Biochemist: The target is a lipoprotein from Francisella adeliensis, and the stretch shown may be only one domain of it. Its sequence: MWWDIMLVSKYYQNTAMKKIILMTLALSVVLLTSCSNDAKKKEEQQRKCNAVYTSCNDGCAPITNPDTVTPAITTPATCTCGDPIAAGFPAGSTSTLQGACTAGAACIIRDSGGAQIGIAPVASYTAGTTTPGTTIPGETVENTQCLQNCTDALNQCSPY
The starting binder is a nanobody of 124 residues, numbered straight along the chain: QVQLVESVGGLVQPGDSLRLSCAASGPGADNYDMAWFRQVPGKEREFVSHISRSGSTRYADSVEGRFTISRDSAKRTVYLQMNTLAPEDTAAYYCAAIRTRYSRGFYFFKIESWGQGTLVTVSS

Structure prediction before any mutation:
Amino acid sequence: MWWDIMLVSKYYQNTAMKKIILMTLALSVVLLTSCSNDAKKKEEQQRKCNAVYTSCNDGCAPITNPDTVTPAITTPATCTCGDPIAAGFPAGSTSTLQGACTAGAACIIRDSGGAQIGIAPVASYTAGTTTPGTTIPGETVENTQCLQNCTDALNQCSPY
Amino acid sequence: QVQLVESVGGLVQPGDSLRLSCAASGPGADNYDMAWFRQVPGKEREFVSHISRSGSTRYADSVEGRFTISRDSAKRTVYLQMNTLAPEDTAAYYCAAIRTRYSRGFYFFKIESWGQGTLVTVSS
């Protein structure tokens, strides 16, 4: 081992070999320096890309889907008035509902001249119905398109 | 025929009570069912309450739970107790003498006689 070092030192004293060895060492130092500078530039670029990526992600607002609404269905109450002629009121008498159709509603009996001559409870009543509506709240989810755009931009920015 | 005279009405405030009476006189005054109607000026006269000779009562939905009809056969008088009065109760109130008709499973109330009417005003 020490003999190999001594042999290399003896060759190094030759003027032609000294020039070759010195030029080889200088070229090696230039190449190593160039590789180190490229690595530093790539590291700095990656740090810039990562900072832009973080800001991009922070700007991606979540998406809230719309609510699902089913409206209420309402069937109105119905009322009918009896026949006043069948009850012995004069010909031309009419019977009409007073006010809203409810279980306690009344029919007003009028003669042909419009005078009120009688009253009766409604002859038939069918109650109204209501089917309640529903609302299902919409979900809030990640904005996956926005986040993917940030990832795509990072990949284009990165030196590798 | 049967004559009907209502009591004097009045001017009251929202939430007040008022009692109306209707005295019946003349031939067969005991033989009628009695009713109250009311009329807002420019509108049709509407049914309010009915009491049969046996004491069975009926009310329009708009007054049920607030108004009470009663009668004193000895005095030939019908009453309308009006509680929790509101501005929409403002009207001329009429007493009516009624005869029941029955046909094909339905009851009909024939109006035989009207009172002169009495004004009830509920301030807004």
């Amino acid at each position: 081992m020490w003999w190999d070092i001594m042999l290399v030192s003896k060759y190094y004293q030759n003027t032609a070999m000294k020039k070759i060895i010195l030029m080889t060492l200088a070229l090696s130092v230039v190449l190593l320096t160039s590789c180190s500078n490229d690595a530093k530039k790539k590291e700095e670029q990656q740090r810039k890309c990562n900072a832009v990526y973080t800001s991009c992600n922070d700007g991606c607002a979540p998406i809230t889907n719309p609510d699902t609404v089913t409206p209420a269905i309402t069937t109105p109450a119905t009322c009918t008035c009896g026949d006043p002629i069948a009850a012995g009121f004069p010909a031309g008498s009419t019977s009409t509902l007073q006010g809203a159709c409810t279980a306690g509603a009344a029919c007003i009996i009028r003669d042909s001249g419009g005078a009120q001559i009688g009253i009766a409870p409604v002859a038939s009543y069918t109650a109204g119905t209501t089917t309640p509506g529903t609302t299902i709240p919409g979900e809030t989810v990640e904005n996956t398109q926005c986040l993917q755009n940030c990832t795509d931009a990072l990949n284009q920015c990165s030196p590798y | 025929q049967v004559q009907l005279v209502e009591s004097v009405g009045g001017l009251v405030q929202p939430g007040d009570s008022l009692r109306l009476s209707c005295a019946a006189s003349g031939p067969g005054a005991d033989n009628y069912d009695m009713a109250w109607f009311r009329q807002v000026p420019g509108k049709e006269r509407e049914f309010v309450s009915h009491i049969s000779r046996s004491g069975s009562t009926r009310y329009a939905d708009s007054v049920e739970g607030r108004f009470t009809i009663s009668r004193d056969s000895a005095k030939r008088t019908v009453y309308l107790q009006m509680n929790t009065l509101a501005p929409e109760d403002t009207a001329a109130y009429y007493c009516a003498a009624i005869r029941t008709r029955y046909s094909r499973g339905f009851y009909f109330f024939k109006i035989e006689s009207w009172g002169q009417g009495t004004l009830v005003t509920v301030s807004s």
What does the site look like, and where do the effects come from?

Structural biologist: The site on the target is mostly nonpolar. Strand residues Ala106, Ile108, Ile109 and Ile117 through Ala123 form much of it, with Pro84, Ala86 and Ala87 from helices and Phe89 from a loop. Polar groups sit among them, including Asp83, Gln98, Thr102, Arg110 and Gln116. Everything here is computed, not measured: a model predicts each complex, and each effect is read from how its interface scores compare before and after a change.

Biochemist: The starting binder has no reliably placed complex, so I can't say what its side chains touch. The first round makes three changes in CDR3, the third binding loop: threonine in place of Arg101, tyrosine in place of Phe106 and tyrosine in place of Phe108. What happens?

Structural biologist: The predicted effect is close to nil, and the starting binder stays the running best. Even so, the variant's contacts can be read. Thr101 grazes the target's Ala87, and Tyr106 lies against Ala123. Tyr108 sits among Asp83, Ala87, Phe89, Ile109 and Ala120, and its side chain hydrogen-bonds to the backbone of Asp83. An aromatic ring with a hydroxyl seems able to fit there, but the three changes can't be separated.

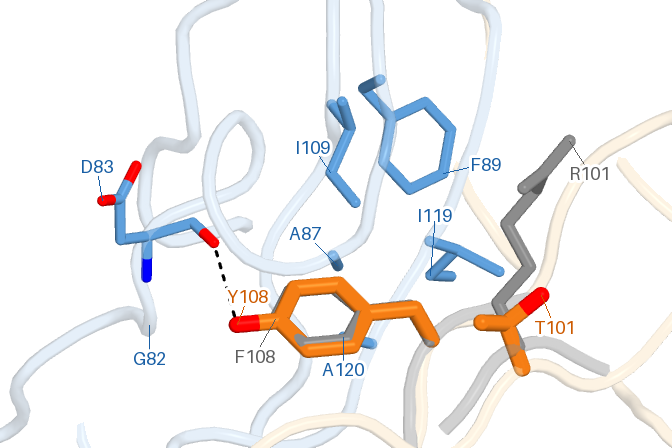
Tyrosine in place of Phe108 and threonine in place of Arg101, with old side chains gray, new ones orange and target residues blue, among them Asp83, Ala87, Phe89 and Ala120. Only one of the repeated predictions is pictured each time, with dashes for its possible hydrogen bonds; only those that persist from model to model count as bonds in the text.

Biochemist: The next round also starts from the original binder, so the old contacts are still unknown. It puts lysine in place of Arg104, tyrosine in place of Phe106 and leucine in place of Phe108. Does leucine serve as well as an aromatic ring?

Structural biologist: The modelled interaction gets weaker, and the running best is unchanged. No dependable placement emerges, so there are no new contacts to interpret. Leucine is nonpolar but lacks the ring, which may matter. With three changes made together, that is only a suspicion.

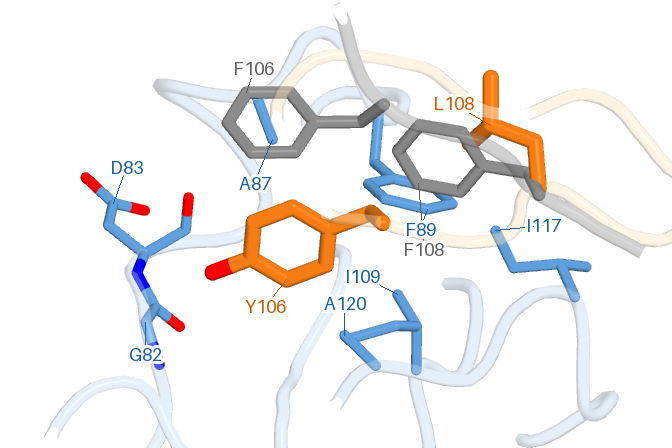
Leucine in place of Phe108 and tyrosine in place of Phe106, with the old binder laid onto the new pose, near the target's Asp83, Ala87, Phe89 and Ile109.

Biochemist: Now a single change: alanine in place of Phe106, which removes a whole aromatic ring from CDR3. Again, the old contacts are unresolved.

Structural biologist: The predicted effect is neutral, so the change is not carried forward. The complex remains poorly defined, so this says little about position 106. A side chain can't show its worth if the model hasn't settled where the binder sits.

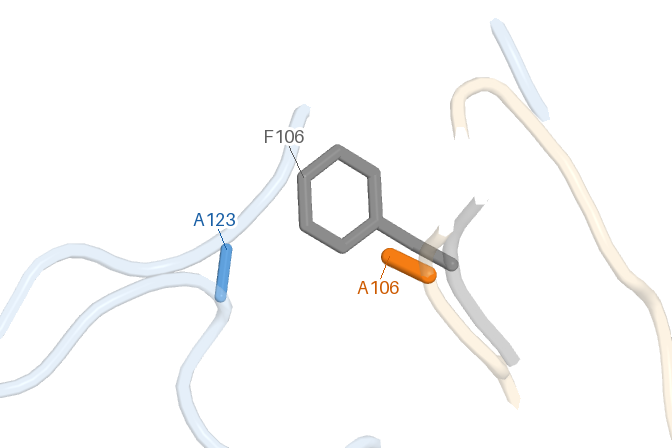
Alanine in place of Phe106, shown near the target's Ala123.

Biochemist: The next round tests leucine in place of Phe108 by itself, still on the starting binder and still without known contacts.

Structural biologist: It is expected to reduce affinity, and the running best stays put. There is still no trustworthy placement. But leucine alone now gives a loss, so it probably contributes to the earlier loss in the triple change. Losing aromaticity is the likely reason, though no contacts are available to confirm it.

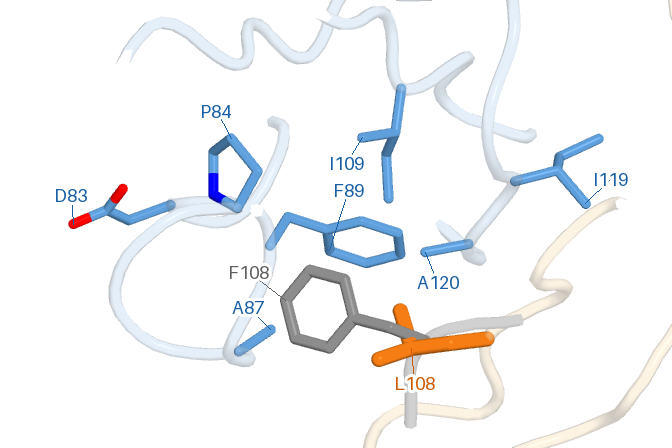
Leucine in place of Phe108, shown near the target's Asp83, Pro84, Ala87, Phe89 and Ile109.

Biochemist: Next door in CDR3, proline goes in place of Tyr107. The tyrosine's contacts are unknown. Proline is smaller and stiffens the backbone, so it could help or hurt.

Structural biologist: The modelled interaction gets much stronger, and the binder with Pro107 becomes the running best. The complex is now clearly placed, with Pro107 resting against the target's Pro121. That one contact hardly accounts for so large a gain. Proline's rigidity may help hold the loop in a binding shape, but that is an inference.

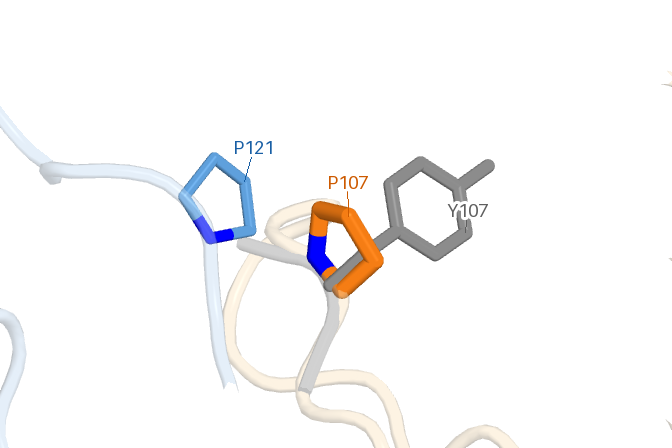
Proline in place of Tyr107, shown with the target's Pro121.

Biochemist: With Pro107 kept, old contacts can be named. Arg58, in CDR2, lies against Pro121; Lys110 lies against Phe89; and Ile111 touches Ile117 and Gly118, with a backbone-to-backbone hydrogen bond to Ile117. This round puts tyrosine in place of Arg58, arginine in place of Lys110 and tryptophan in place of Ile111.

Structural biologist: The predicted effect is negative, so none of the three is kept. Tyr58 has no lasting contact with the target. Arg110 of the binder touches Phe89 and Pro90, while Trp111 keeps the backbone bond and adds Gln116. Elsewhere, the binder's Asp61 loses its hydrogen bond to Thr102, and Phe106 loses Pro121 and Val122. Those losses fit the weaker result, but the round doesn't show which change causes them.

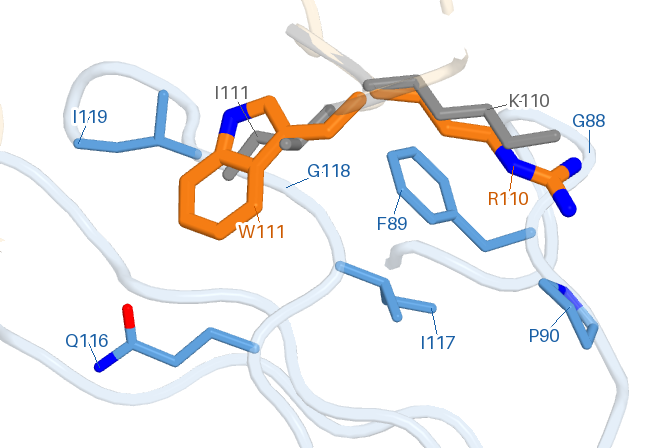
Tryptophan in place of Ile111 and arginine in place of Lys110, shown with the target's Phe89, Pro90, Gln116, Ile117 and Gly118.

Biochemist: Phe109 in CDR3 packs against Ile119 and Pro121, and its backbone pairs with that of Ile119. What if asparagine takes its place?

Structural biologist: The modelled interaction becomes far weaker, and Phe109 stays. Asn109 keeps the backbone pairing, and its side chain even gains a hydrogen bond to the backbone of Ile119. It loses Pro121, however. A small polar side chain is probably a poor substitute for a large nonpolar one here, and the extra bond doesn't make up for it.

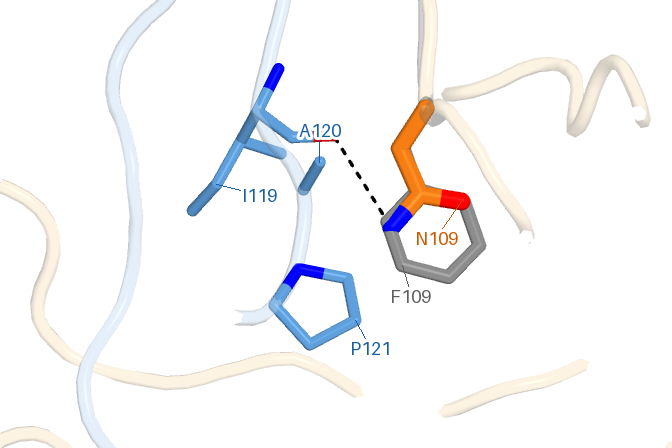
Asparagine in place of Phe109, shown with the target's Ile119, Ala120 and Pro121.

Biochemist: Arginine in place of Lys110 now comes alone. The lysine lies against Phe89.

Structural biologist: There is no real predicted change, and the running best keeps its lysine. Arg110 of the binder also lies against Phe89. Both side chains are long and positively charged, which may be why they are interchangeable. This change alone is therefore unlikely to explain the loss in the earlier triple change.

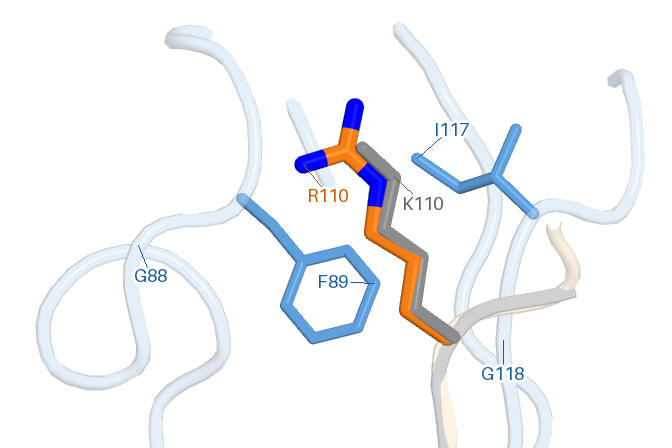
Arginine in place of Lys110, shown with the target's Gly88, Phe89, Ile117 and Gly118.

Biochemist: Three changes again: lysine in place of Arg58, which touches Pro121; serine in place of Phe106, which covers Pro121, Val122 and Ala123; and tryptophan in place of Phe109, which packs on Ile119 and Pro121.

Structural biologist: The combination is expected to reduce affinity, and it is set aside. Lys58 and Ser106 hold no lasting contact with the target. Trp109 keeps Ile119 and the backbone pairing but loses Pro121. The backbone hydrogen bond from the binder's Phe47 to Gln98 also disappears. Less nonpolar cover around Pro121 is a plausible reason, with the blame unassigned.

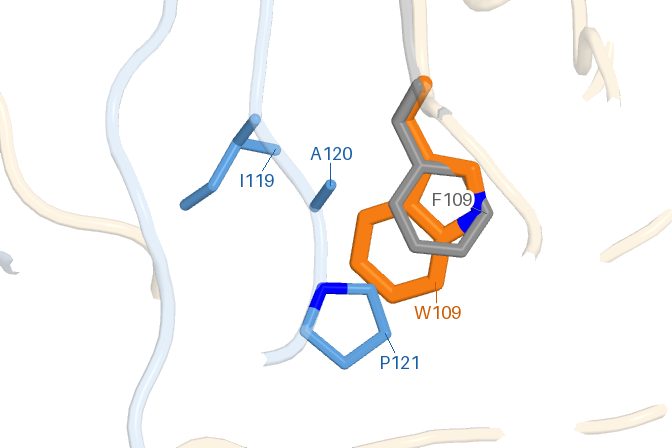
Tryptophan in place of Phe109, shown with the target's Ile119, Ala120 and Pro121.

Biochemist: Isoleucine in place of Phe109 keeps that position nonpolar but removes the ring. Is that enough to hold Ile119 and Pro121?

Structural biologist: Not according to the model: the interaction weakens, and phenylalanine remains. Ile109 of the binder keeps Ile119 and the backbone pairing but not Pro121. Nearby, Phe47 loses its contacts with Gln98 and Ile119, and Arg58 loses Pro121. Glu44 gains contact with Ile108, and Arg45 gains a backbone hydrogen bond to Gln98. The smaller side chain may simply cover less of the surface.

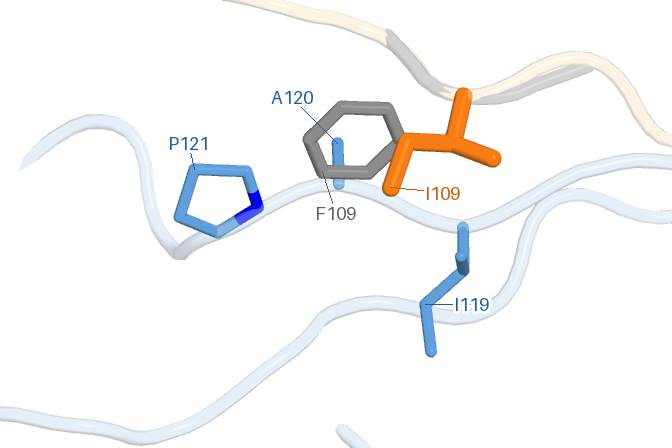
Isoleucine in place of Phe109, shown with the target's Ile119, Ala120 and Pro121.

Biochemist: Then tryptophan in place of Phe109, this time alone. It is aromatic and larger, facing the same Ile119 and Pro121.

Structural biologist: The predicted effect is negative here too, so Phe109 stays. Yet Trp109 retains both neighbours and the backbone pairing, so the contacts don't explain the loss. Extra bulk is one possible reason. Tryptophan probably contributes to the earlier triple loss as well.

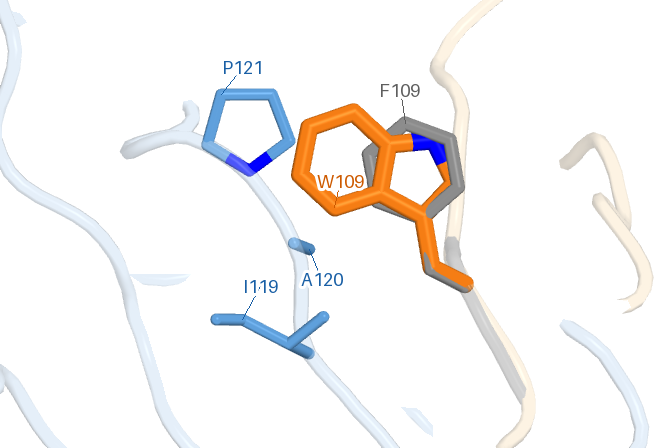
Tryptophan in place of Phe109 as a single change, shown with the target's Ile119, Ala120 and Pro121.

Biochemist: Back to Phe108, whose contacts are now visible: Gly82, Asp83, Pro84, Ala87, Phe89, Ile109 and Ala120. The change is threonine in its place.

Structural biologist: The modelled interaction collapses to a far weaker one, and the change is dropped. The model no longer places the complex reliably, so Thr108 has no contacts to report. Threonine is small and partly polar, and it likely can't fill the space that the phenylalanine ring occupies among so many target residues.

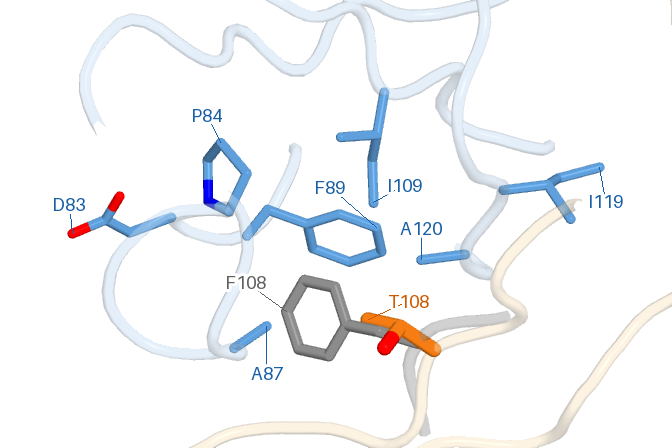
Threonine in place of Phe108, shown with the target's Asp83, Pro84, Ala87, Phe89, Ile109 and Ala120.

Biochemist: In CDR2, phenylalanine goes in place of Arg58. The arginine touches only Pro121. Tyrosine and lysine have each appeared here, but only alongside other changes.

Structural biologist: This change is expected to enhance affinity, and Phe58 joins Pro107 in the running best. Phe58 reaches both Ala106 and Pro121, although Phe106 gives up Pro121 and Val122. A nonpolar ring probably suits these nonpolar neighbours better than a charged side chain.

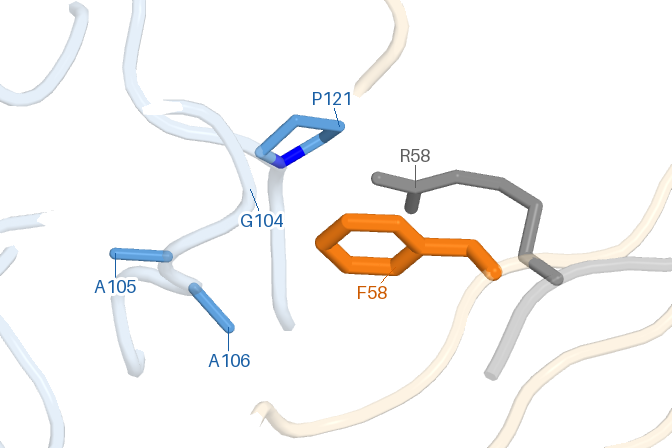
Phenylalanine in place of Arg58, shown with the target's Gly104, Ala105, Ala106 and Pro121.

Biochemist: Three CDR3 changes follow: alanine in place of Ile98, which has no lasting contact; lysine in place of Arg101, which grazes Ala87 and Gly88; and alanine in place of Ser103, which sits against Ala87.

Structural biologist: The predicted effect is positive, and all three are carried forward with Pro107 and Phe58. Ala98 still doesn't engage the target, and Lys101 only skims Ala87. Ala103 covers Ala86 as well as Ala87, a sensible match of small nonpolar groups. Elsewhere, Arg45 gains a hydrogen bond to Gln116, and His50 reaches Ile119. The round can't say which change earns the gain.

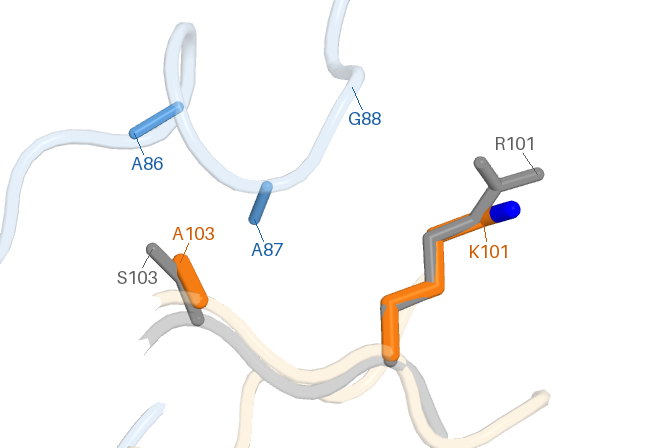
Alanine in place of Ser103 and lysine in place of Arg101, shown with the target's Ala86, Ala87 and Gly88.

Biochemist: Valine in place of Ile111 is a modest trim. The isoleucine touches Ile117 and Gly118 and pairs with Ile117 through its backbone.

Structural biologist: The predicted strength barely moves, and the running best keeps isoleucine. Val111 retains Ile117 and the backbone pairing but loses Gly118. The two side chains are similar in size and both nonpolar, which probably explains the tolerance.

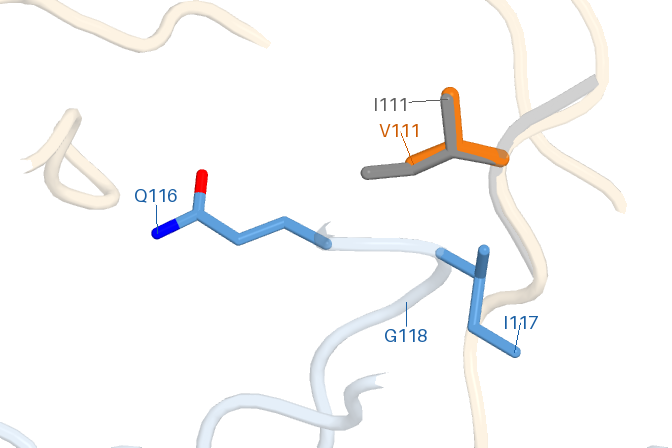
Valine in place of Ile111, shown with the target's Gln116, Ile117 and Gly118.

Biochemist: Next, lysine in place of Ala35 in CDR1. The alanine only brushes Ile119, so is there room for something longer?

Structural biologist: Apparently not: the modelled interaction gets much weaker, and Ala35 remains. The complex loses its dependable placement, leaving no contacts for Lys35. A long, charged side chain is probably unwelcome so close to nonpolar Ile119.

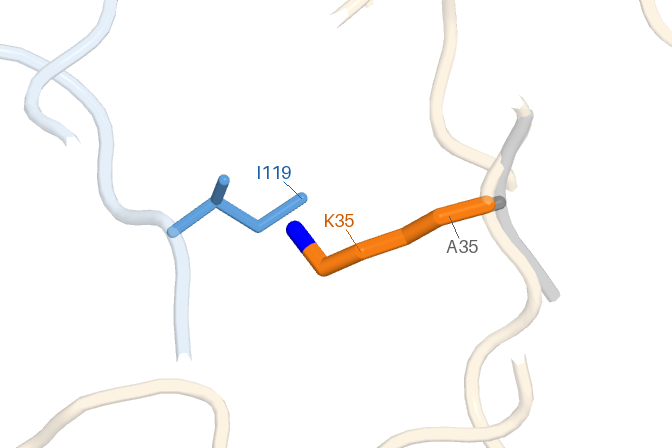
Lysine in place of Ala35, with the variant laid onto the earlier design's pose, near the target's Ile119.

Biochemist: This round changes three contact residues: valine in place of Phe58, which touches Ala106, Ala120 and Pro121; tryptophan in place of Phe108, which fills the space from Gly82 to Ala120; and tryptophan in place of Phe109, on Ile119 and Pro121.

Structural biologist: The combination is expected to reduce affinity severely, and none of it is kept. The binder settles in a different pose. Val58 keeps only Ala106. Trp108 moves to Gln116, Ile117 and Gly118, with a backbone pairing to Ile117, while Trp109 touches only Ile117. The original contacts of Phe108 are gone, which fits the loss, but no single change can be blamed.

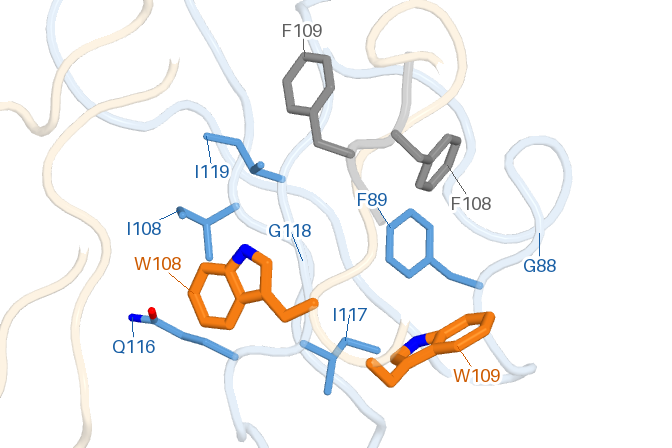
Tryptophan in place of Phe108 and of Phe109, with the old binder laid onto the new pose, near the target's Phe89, Gln116, Ile117 and Ile119.

Biochemist: So which design finishes as the overall best?

Structural biologist: The one carrying Phe58, Ala98, Lys101, Ala103 and Pro107. Its predicted interaction is far stronger than the starting binder's, and its complex is confidently placed. Whether it binds in reality is unknown. Its sequence: QVQLVESVGGLVQPGDSLRLSCAASGPGADNYDMAWFRQVPGKEREFVSHISRSGSTFYADSVEGRFTISRDSAKRTVYLQMNTLAPEDTAAYYCAAARTKYARGFPFFKIESWGQGTLVTVSS

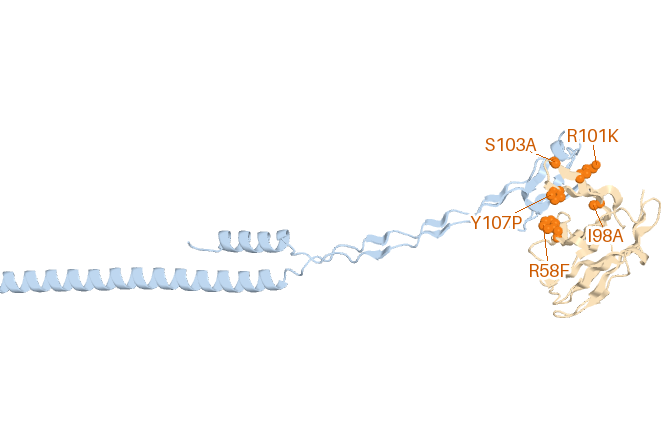
The whole final complex, with the target pale blue, the binder pale orange and the side chains that differ from the start as orange spheres.

Biochemist: What, then, does this target want from a binder?

Structural biologist: The predictions favor a nonpolar, largely aromatic surface. Position 108 carries much of it: phenylalanine fills the space around Asp83, Ala87, Phe89 and Ile109, while leucine and threonine lose out. Tyrosine was tried only in a neutral combination, so it remains open. Position 109 favors phenylalanine against Ile119 and Pro121; asparagine, isoleucine and tryptophan all do worse there.

Biochemist: And around those two?

Structural biologist: Proline at 107 brings the largest gain, and phenylalanine at 58 improves on arginine beside Ala106 and Pro121. Position 111 accepts isoleucine or valine, and 110 accepts lysine or arginine. Alanine at 103 suits Ala86 and Ala87, but its own share of the gain is unproven. Phe106 covers Ala120 through Ala123 in the final model, though its value was never isolated once the complex was well placed.

Biochemist: Do polar contacts matter?

Structural biologist: They appear at the edges. In the final model, the binder's Glu44 forms a salt bridge with Arg110, Arg45 hydrogen-bonds to Gln116, and Asp61 to Thr102. None was tested directly, so keeping them is a reasonable precaution. What the predictions advise against is clearer: a lysine at 35 near Ile119, or small or polar replacements for the rings at 108 and 109.